# A minibinder against a STAS/SEC14 domain-containing protein

The target was a STAS/SEC14 domain-containing protein from Cytophagales.

Target sequence: MTNSFATAKNHKVLLKRKNIIVEHNKELNYVYLRWVGYQKEADIKESGEEILKIFKTMDCKDILNDNREVKGPWNTAADWTVNDWFPRMIDAGMQKFAWVFPDNIFAELSATKAMPDNELVKKFNSYNEAEAWLQE

Starting binder sequence: SEEEKEKLMKRLRRDAKRLAKDLKNSKDPEERAMIIIELVLLVILYVYVSTNPDATEDDERKVIDKAFEILEDV

In silico complex, binder last:
Amino acid sequence: MTNSFATAKNHKVLLKRKNIIVEHNKELNYVYLRWVGYQKEADIKESGEEILKIFKTMDCKDILNDNREVKGPWNTAADWTVNDWFPRMIDAGMQKFAWVFPDNIFAELSATKAMPDNELVKKFNSYNEAEAWLQE
Amino acid sequence: SEEEKEKLMKRLRRDAKRLAKDLKNSKDPEERAMIIIELVLLVILYVYVSTNPDATEDDERKVIDKAFEILEDV
């Protein structure tokens, strides 16, 4: 069940690309990242730069990263994600990053490789658990 | 663990069915190429797990990481 794929009445679309939709949940004040399909390294990096740019303009410190619809591996972008993108997001004020992991085995392996070893980023298997953690 | 290995093998068989369906339905050449790469990786992982009973999850990840890097360069 993917209730997060339905249009939420309290979400505002911030960016829409072929590979990702970025929304703001105004009520709970987090940035929602919904990645869809196969993710090429170049597309991940471009989207990541746009997310960082958007995040810097917002009075928002939390992110819900939804990978449930991600297909295939993207591990060639994993080192960039953990070593370049996450540090810059932290410098920009990110406080909690709730990562809903995909069911696809290769996407899961890529997400595991991209997971930083810190307390700000946490893995979840469901949207509801991730959202609840952001509210703690 | 033998139970975790059997769960993984079942997951891979399920994913093979899904990938075959996706390939049949896909018309985008780049998407088709990724589906084919994914099928190759699935076979590699399946064989690796079947023939290496002592492999850890980290061993499995490293094999797949390397395979994908090679395939993506092609």

All structures and effects on binding described here were computed, not measured.

## The hydrophobic patch and the acidic residues beside it

The first mutant, L45D in binder helix 2, was predicted to impair binding severely. The leucine had only grazed target I105 and F106, yet with aspartate the binder could not be placed reliably. A charge is probably costly beside these hydrophobic residues, or within the binder's own core.

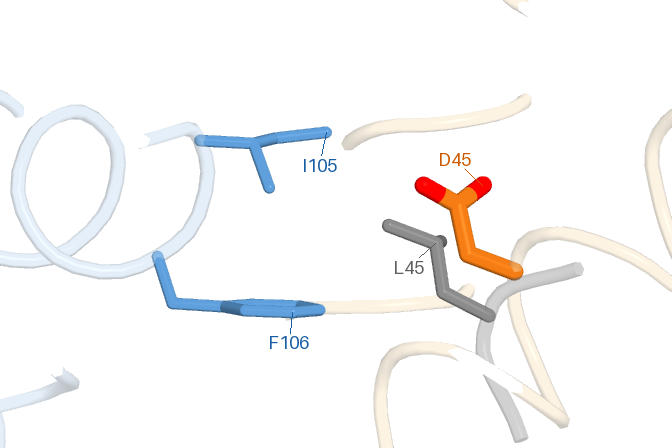
L45D beside target I105 and F106, with the old side chain in gray, the new one in orange and target residues in blue. These views use one predicted model apiece and draw its polar contacts as dashes; the text follows the consensus of the predictions, so the two can differ.

Combining R11Q and L12A in helix 1 with F68L in helix 3 left predicted binding about the same. Binder R11 had made a hydrogen bond to the target's D103 backbone and a salt bridge to its E108; glutamine kept only the packing against target I105. A12 skimmed that isoleucine as L12 had, while L68 retained target P73 and N75 but lost T76. New contacts from binder D15 to target N104 and I105 may have compensated.

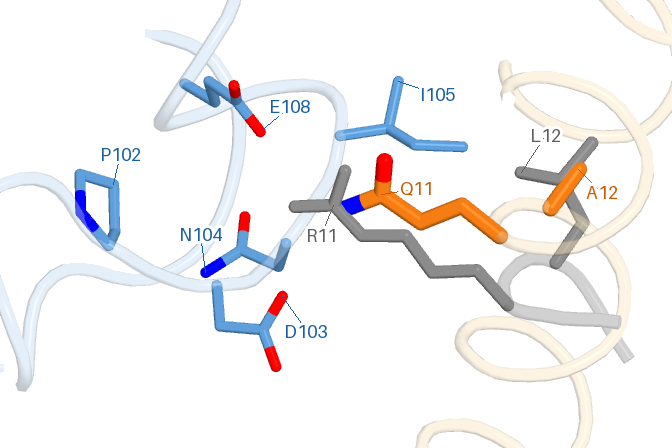
R11Q and L12A with target D103, I105 and E108.

R14Q, in helix 1, made no appreciable difference to predicted binding. The salt bridge to target D103 disappeared and glutamine found no lasting partner, so that ion pair seemed dispensable in this parent.

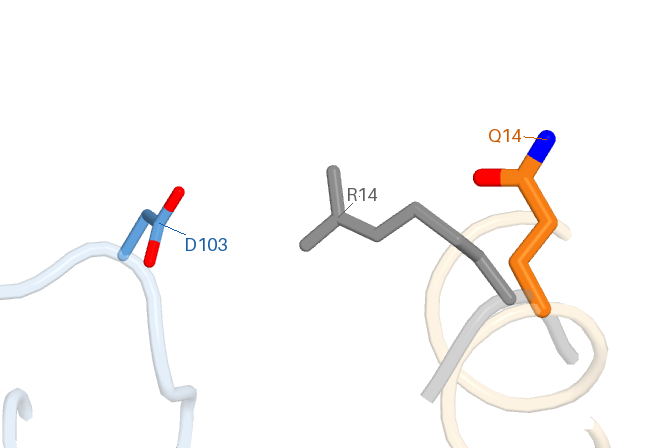
R14Q with target D103.

L45N brought a large predicted loss. The light contact with target I105 and F106 again gave way to an unreliable complex. Since asparagine is neutral, charge alone could not explain both results; the position more likely needed a hydrophobic side chain.

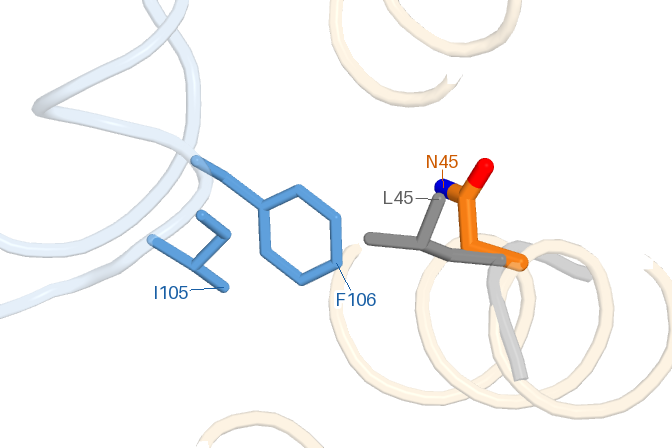
L45N, laid onto the parent's pose, with target I105 and F106.

## The P73 and D103 loops

L41N in helix 2, together with E69R and E72M in helix 3, was predicted to impair binding greatly. Binder L41 had lain against target P73 and F106, whereas asparagine reached only F106. R69 lost the glutamate's marginal contacts with target N75, T76 and K113. M72 gave up a hydrogen bond to target T76, although it also removed a negative charge near target E41. A looser hold around the target's P73 and T76 may explain the result, but no single replacement could be blamed.

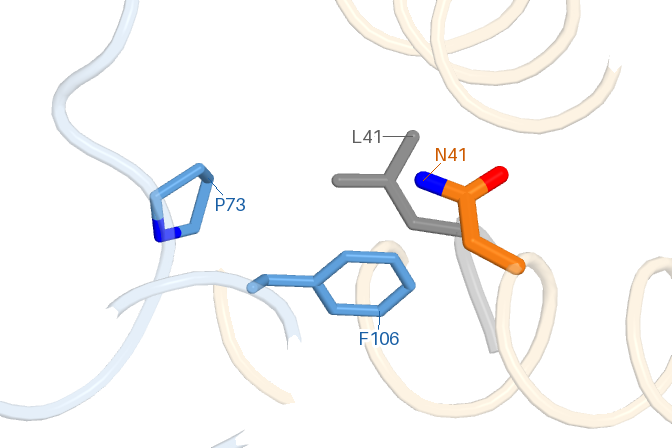
L41N with target P73 and F106.

L12A and F68L, this time with R11 intact, were neutral for predicted binding. Alanine again brushed target I105, and leucine kept target P73 and N75 without reaching T76. An aromatic ring at binder position 68 appeared unnecessary.

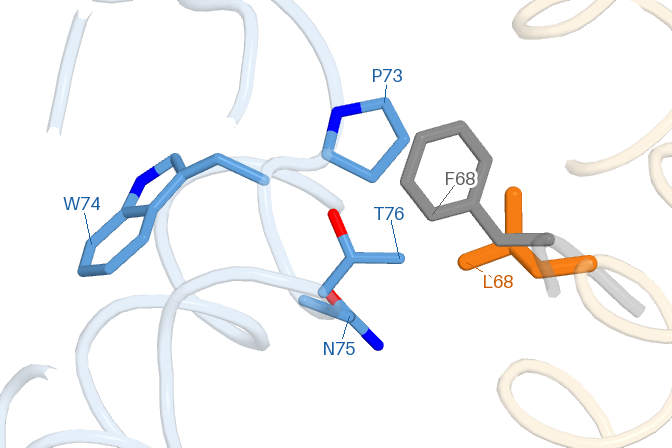
F68L with target P73, W74, N75 and T76.

The helix 1 pair R11I and D22N produced little predicted change. Isoleucine could not make the arginine's polar bonds to target D103 and E108 and only grazed I105, while N22 lost a faint contact with target K71. Binder R18 took up bonds to target D103, perhaps standing in for the missing arginine.

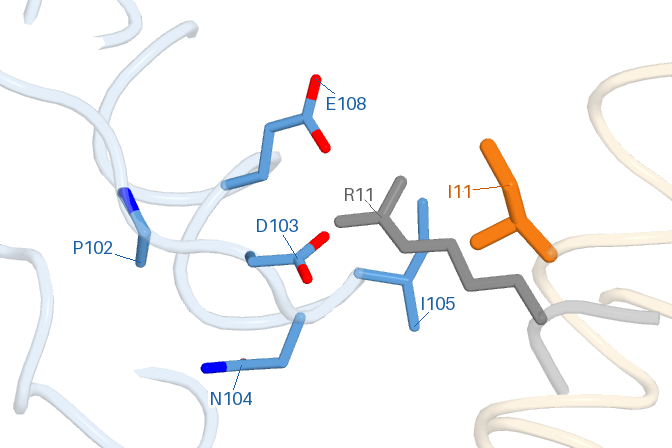
R11I with target D103, I105 and E108.

With L41S and F68Y, predicted binding again stayed level, and the starting design remained the parent. Serine kept target F106 but lost P73, while the tyrosine met both, leaving the phenylalanine's contacts with target N75 and T76. The ring may have covered for the smaller residue at binder position 41, where a polar side chain was evidently tolerable in this setting.

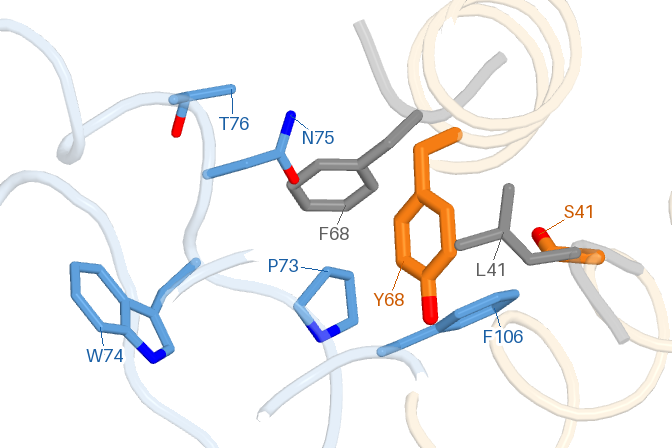
F68Y and L41S with target P73, N75, T76 and F106.

## Between K71 and N104

The mutant carrying D15N, E38Q and F68L was predicted to improve binding and became the parent. In helix 1, D15 had scarcely reached target I105; N15 hydrogen-bonded to the target's D103 and I105 backbones and D103 side chain, and rested against its N104. In helix 2, E38 had bonded to target Y38 and N104. Q38 kept the N104 bond, exchanged the other for one to the target's K71 backbone, and lay against target P73 and F106 instead of G72 and F106. L68 retained only target P73.

An amide can donate hydrogen bonds where a carboxylate cannot, which plausibly suited these backbone-rich loops and the acidic target D103. F68L had appeared in two neutral mutants, so the amides were the likelier contributors, though neither was tested alone.

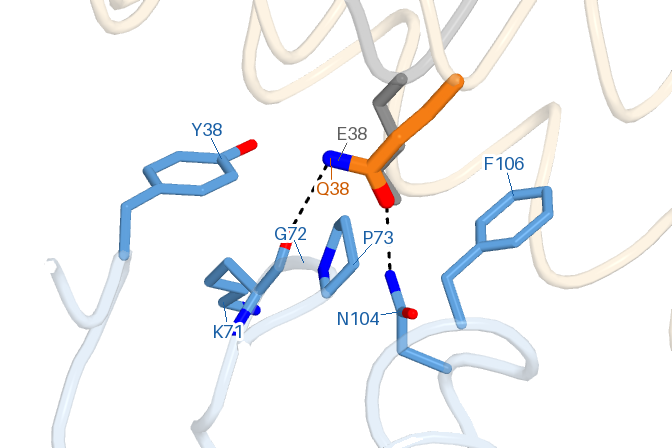
E38Q with target Y38, K71, P73, N104 and F106.

Q38K with I64Y gave a large predicted loss. No dependable complex emerged, so the new contacts could not be read. In the parent, Q38 had linked target K71 and N104, and I64 in helix 3 had fitted against target I105, F106 and L109. Either a charge at the first site or a bulky ring at the second could have spoiled the fit.

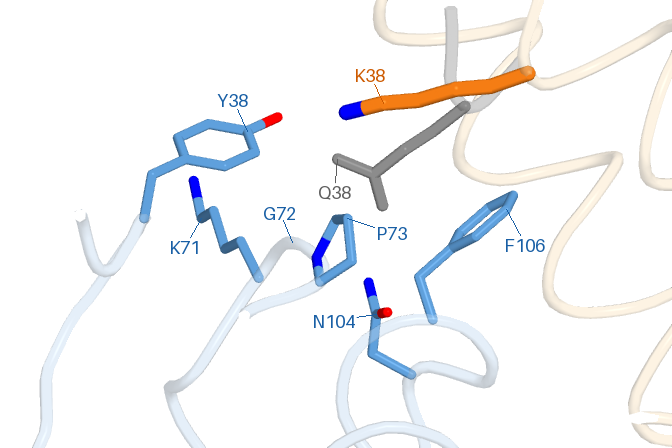
Q38K with target K71, P73, N104 and F106.

N15F, E30S and M34Y together were predicted to impair binding. F15 lay across target N104, I105 and F106 but could form none of the asparagine's hydrogen bonds. In helix 2, S30 lost the salt bridge to target K40, and Y34 kept target Y38 but lost P73. Binder Q38 also let go of the target's K71 backbone. Added hydrophobic contact apparently did not repay these losses.

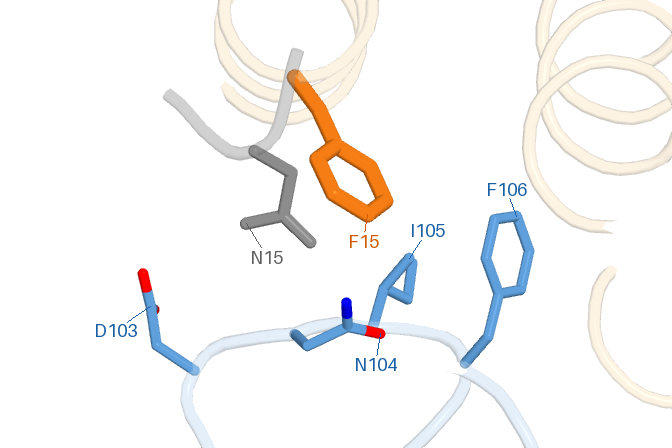
N15F with target D103, N104, I105 and F106.

Pairing Q38Y with R61I in helix 3 led to a steep predicted loss. The new tyrosine touched target Y38, P73 and F106, but the glutamine's hydrogen bonds were gone. Although I61 sat closer to target L109 than the arginine had, binder M34 lost target P73 and binder E72 lost target N75 and T76. This suggested a poorer fit along that whole stretch.

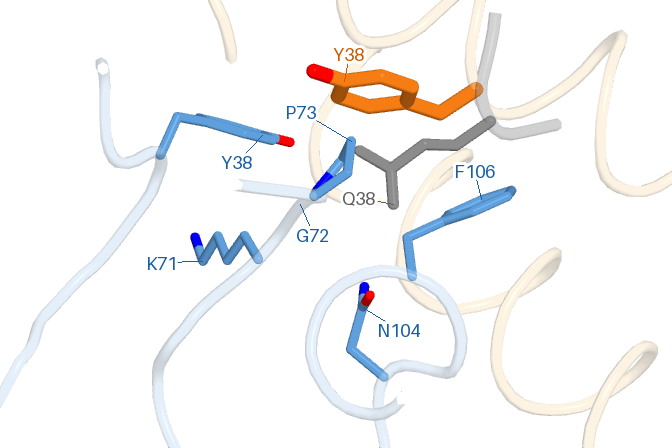
Binder Q38Y with target Y38, K71, P73, N104 and F106.

The combination of N15S, Q38N and L41M was predicted to impair binding sharply. The binder had no trustworthy placement, leaving the cause uncertain. Serine and asparagine are polar but shorter than the residues they replaced, and may have fallen short of the target backbone at D103, I105 and K71. Methionine also altered a side chain that had touched target F106.

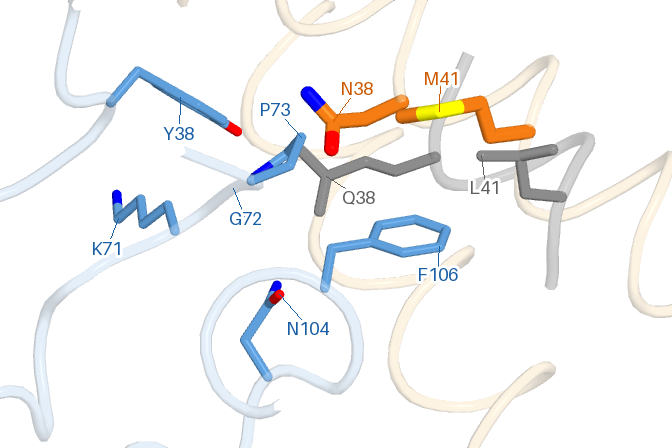
Q38N and L41M with target K71, P73, N104 and F106.

Q38N returned with E31Y and R61V, for another large predicted loss. Y31 in helix 2 brushed target Y38 and K71 where glutamate had had no stable partner, and V61 stayed at the edge of target L109. N38 still bonded to target N104 but no longer reached its K71 backbone, P73 or F106. Binder M34 and E72 lost the same contacts as in the Q38Y mutant. Glutamine's extra methylene probably let it span the two loops.

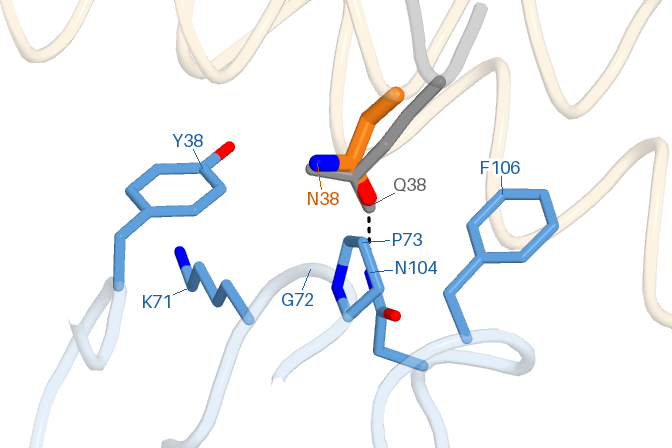
Q38N with target K71, P73, N104 and F106.

For R14I, Q38F and E72T, the prediction was a severe loss of binding. The parent's residues had supplied, respectively, a salt bridge to target D103, the link between target K71 and N104, and contacts with target N75 and T76. No credible complex was obtained, so their shares could not be separated, but every mutant that replaced Q38 had fared badly.

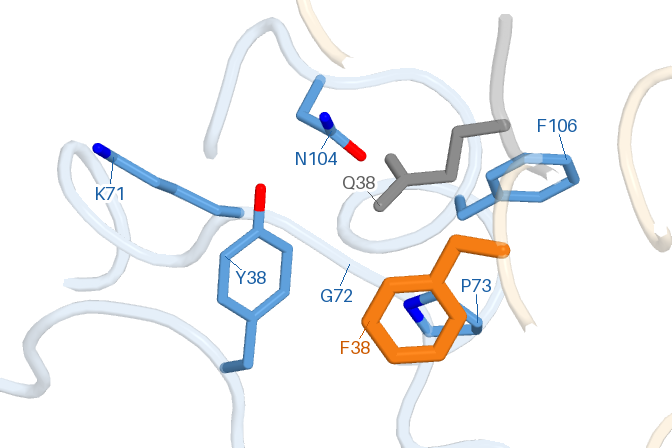
Q38F with target K71, P73, N104 and F106.

## The helix carrying F106 and E108

R11Q on its own gave a predicted gain and was carried into the parent. Arginine had formed salt bridges with target D103 and E108 and bonded to the target backbone at P102 and D103. Glutamine kept the D103 backbone bond and the contact with target I105, and hydrogen-bonded to target E108. Binder L12 now settled against target I105 and binder R14 against D103, while binder R18 paired with target E69.

The smaller residue may have let helix 1 seat better. R11Q had been part of a neutral mutant earlier, so its benefit seemed to depend on context, possibly on N15 and Q38 or on keeping L12.

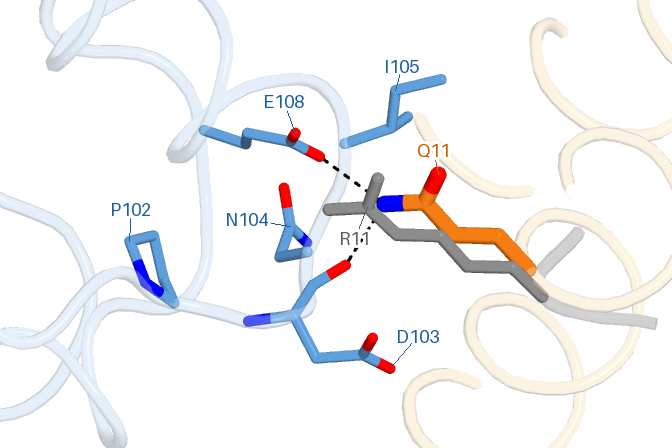
R11Q with target P102, D103, I105 and E108.

L41F, L42A and L71M left predicted binding essentially unchanged and were not kept. In helix 2, F41 made fuller contact with target F106 as A42 withdrew from it, and the two may have offset each other. M71 in helix 3 met target P73 and F106 just as leucine had. Salt bridges to target E69 and K71 vanished without an evident net cost.

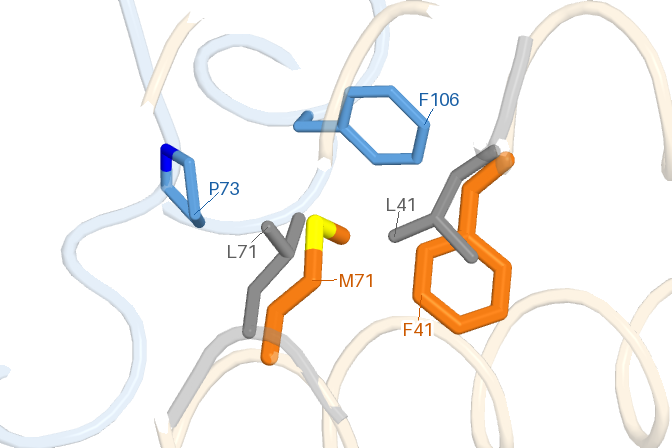
L71M and L41F with target P73 and F106.

S26E and A67M were predicted to improve binding, and both were kept. Binder position 26, in a loop, had no lasting target contact before or after. Position 67 in helix 3 touched target F106 as either alanine or methionine; binder I64 gained contact with that ring while L45 lost it. Methionine may have filled the space around the ring better, but the contacts did not clearly explain the gain, and an indirect effect of E26 remained possible.

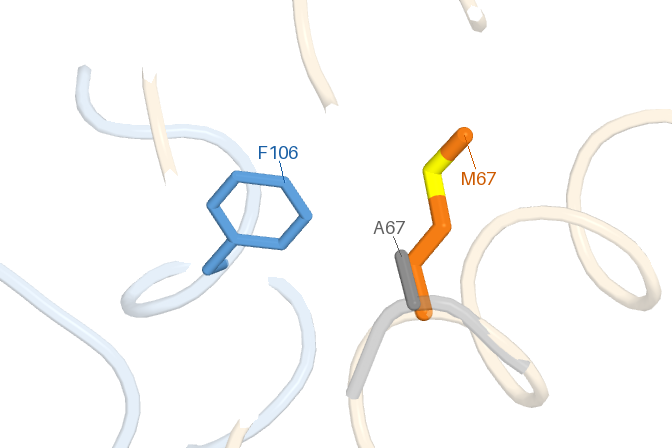
A67M with target F106.

## The interface as a whole

That mutant was the best design overall, with a confidently modelled interface and a large predicted gain over the start. It carried R11Q, D15N, S26E, E38Q, A67M and F68L.

Final binder sequence: SEEEKEKLMKQLRRNAKRLAKDLKNEKDPEERAMIIIQLVLLVILYVYVSTNPDATEDDERKVIDKMLEILEDV

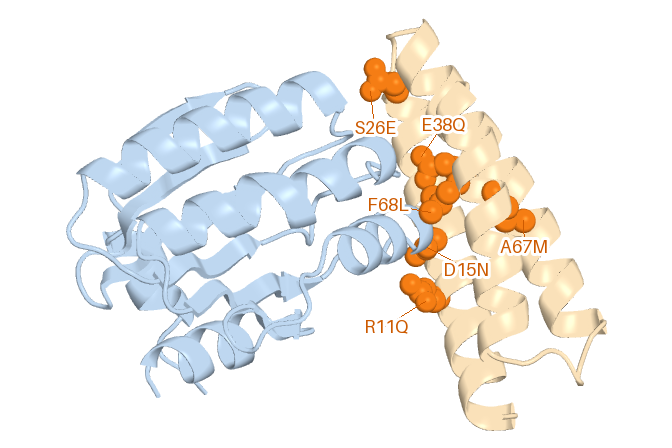
The final complex, with the target in pale blue, the binder in pale orange and side chains that differ from the start as orange spheres.

The predictions favored a hydrophobic cradle for target F106 and the nearby P73, I105 and L109, built from binder M34, L41, L42, I64, M67, L68 and L71. Beside it, they favored neutral amides able to bond to the target's loop backbones: glutamine at binder position 38 to span target K71 and N104, asparagine at 15 for target D103 and I105, and, with those in place, glutamine at 11. Charged binder residues lined the rim, including R14, R18, D22, D65 and E72, although several salt bridges appeared expendable.

Binder positions 41, 42, 68 and 71 accepted some changes when made in combination. The clearest thing to avoid was a polar replacement for L45, however little it touched the target. On the evidence of combined replacements, the predictions also argued against giving up N15, and against a shorter, positively charged or aromatic side chain in place of Q38.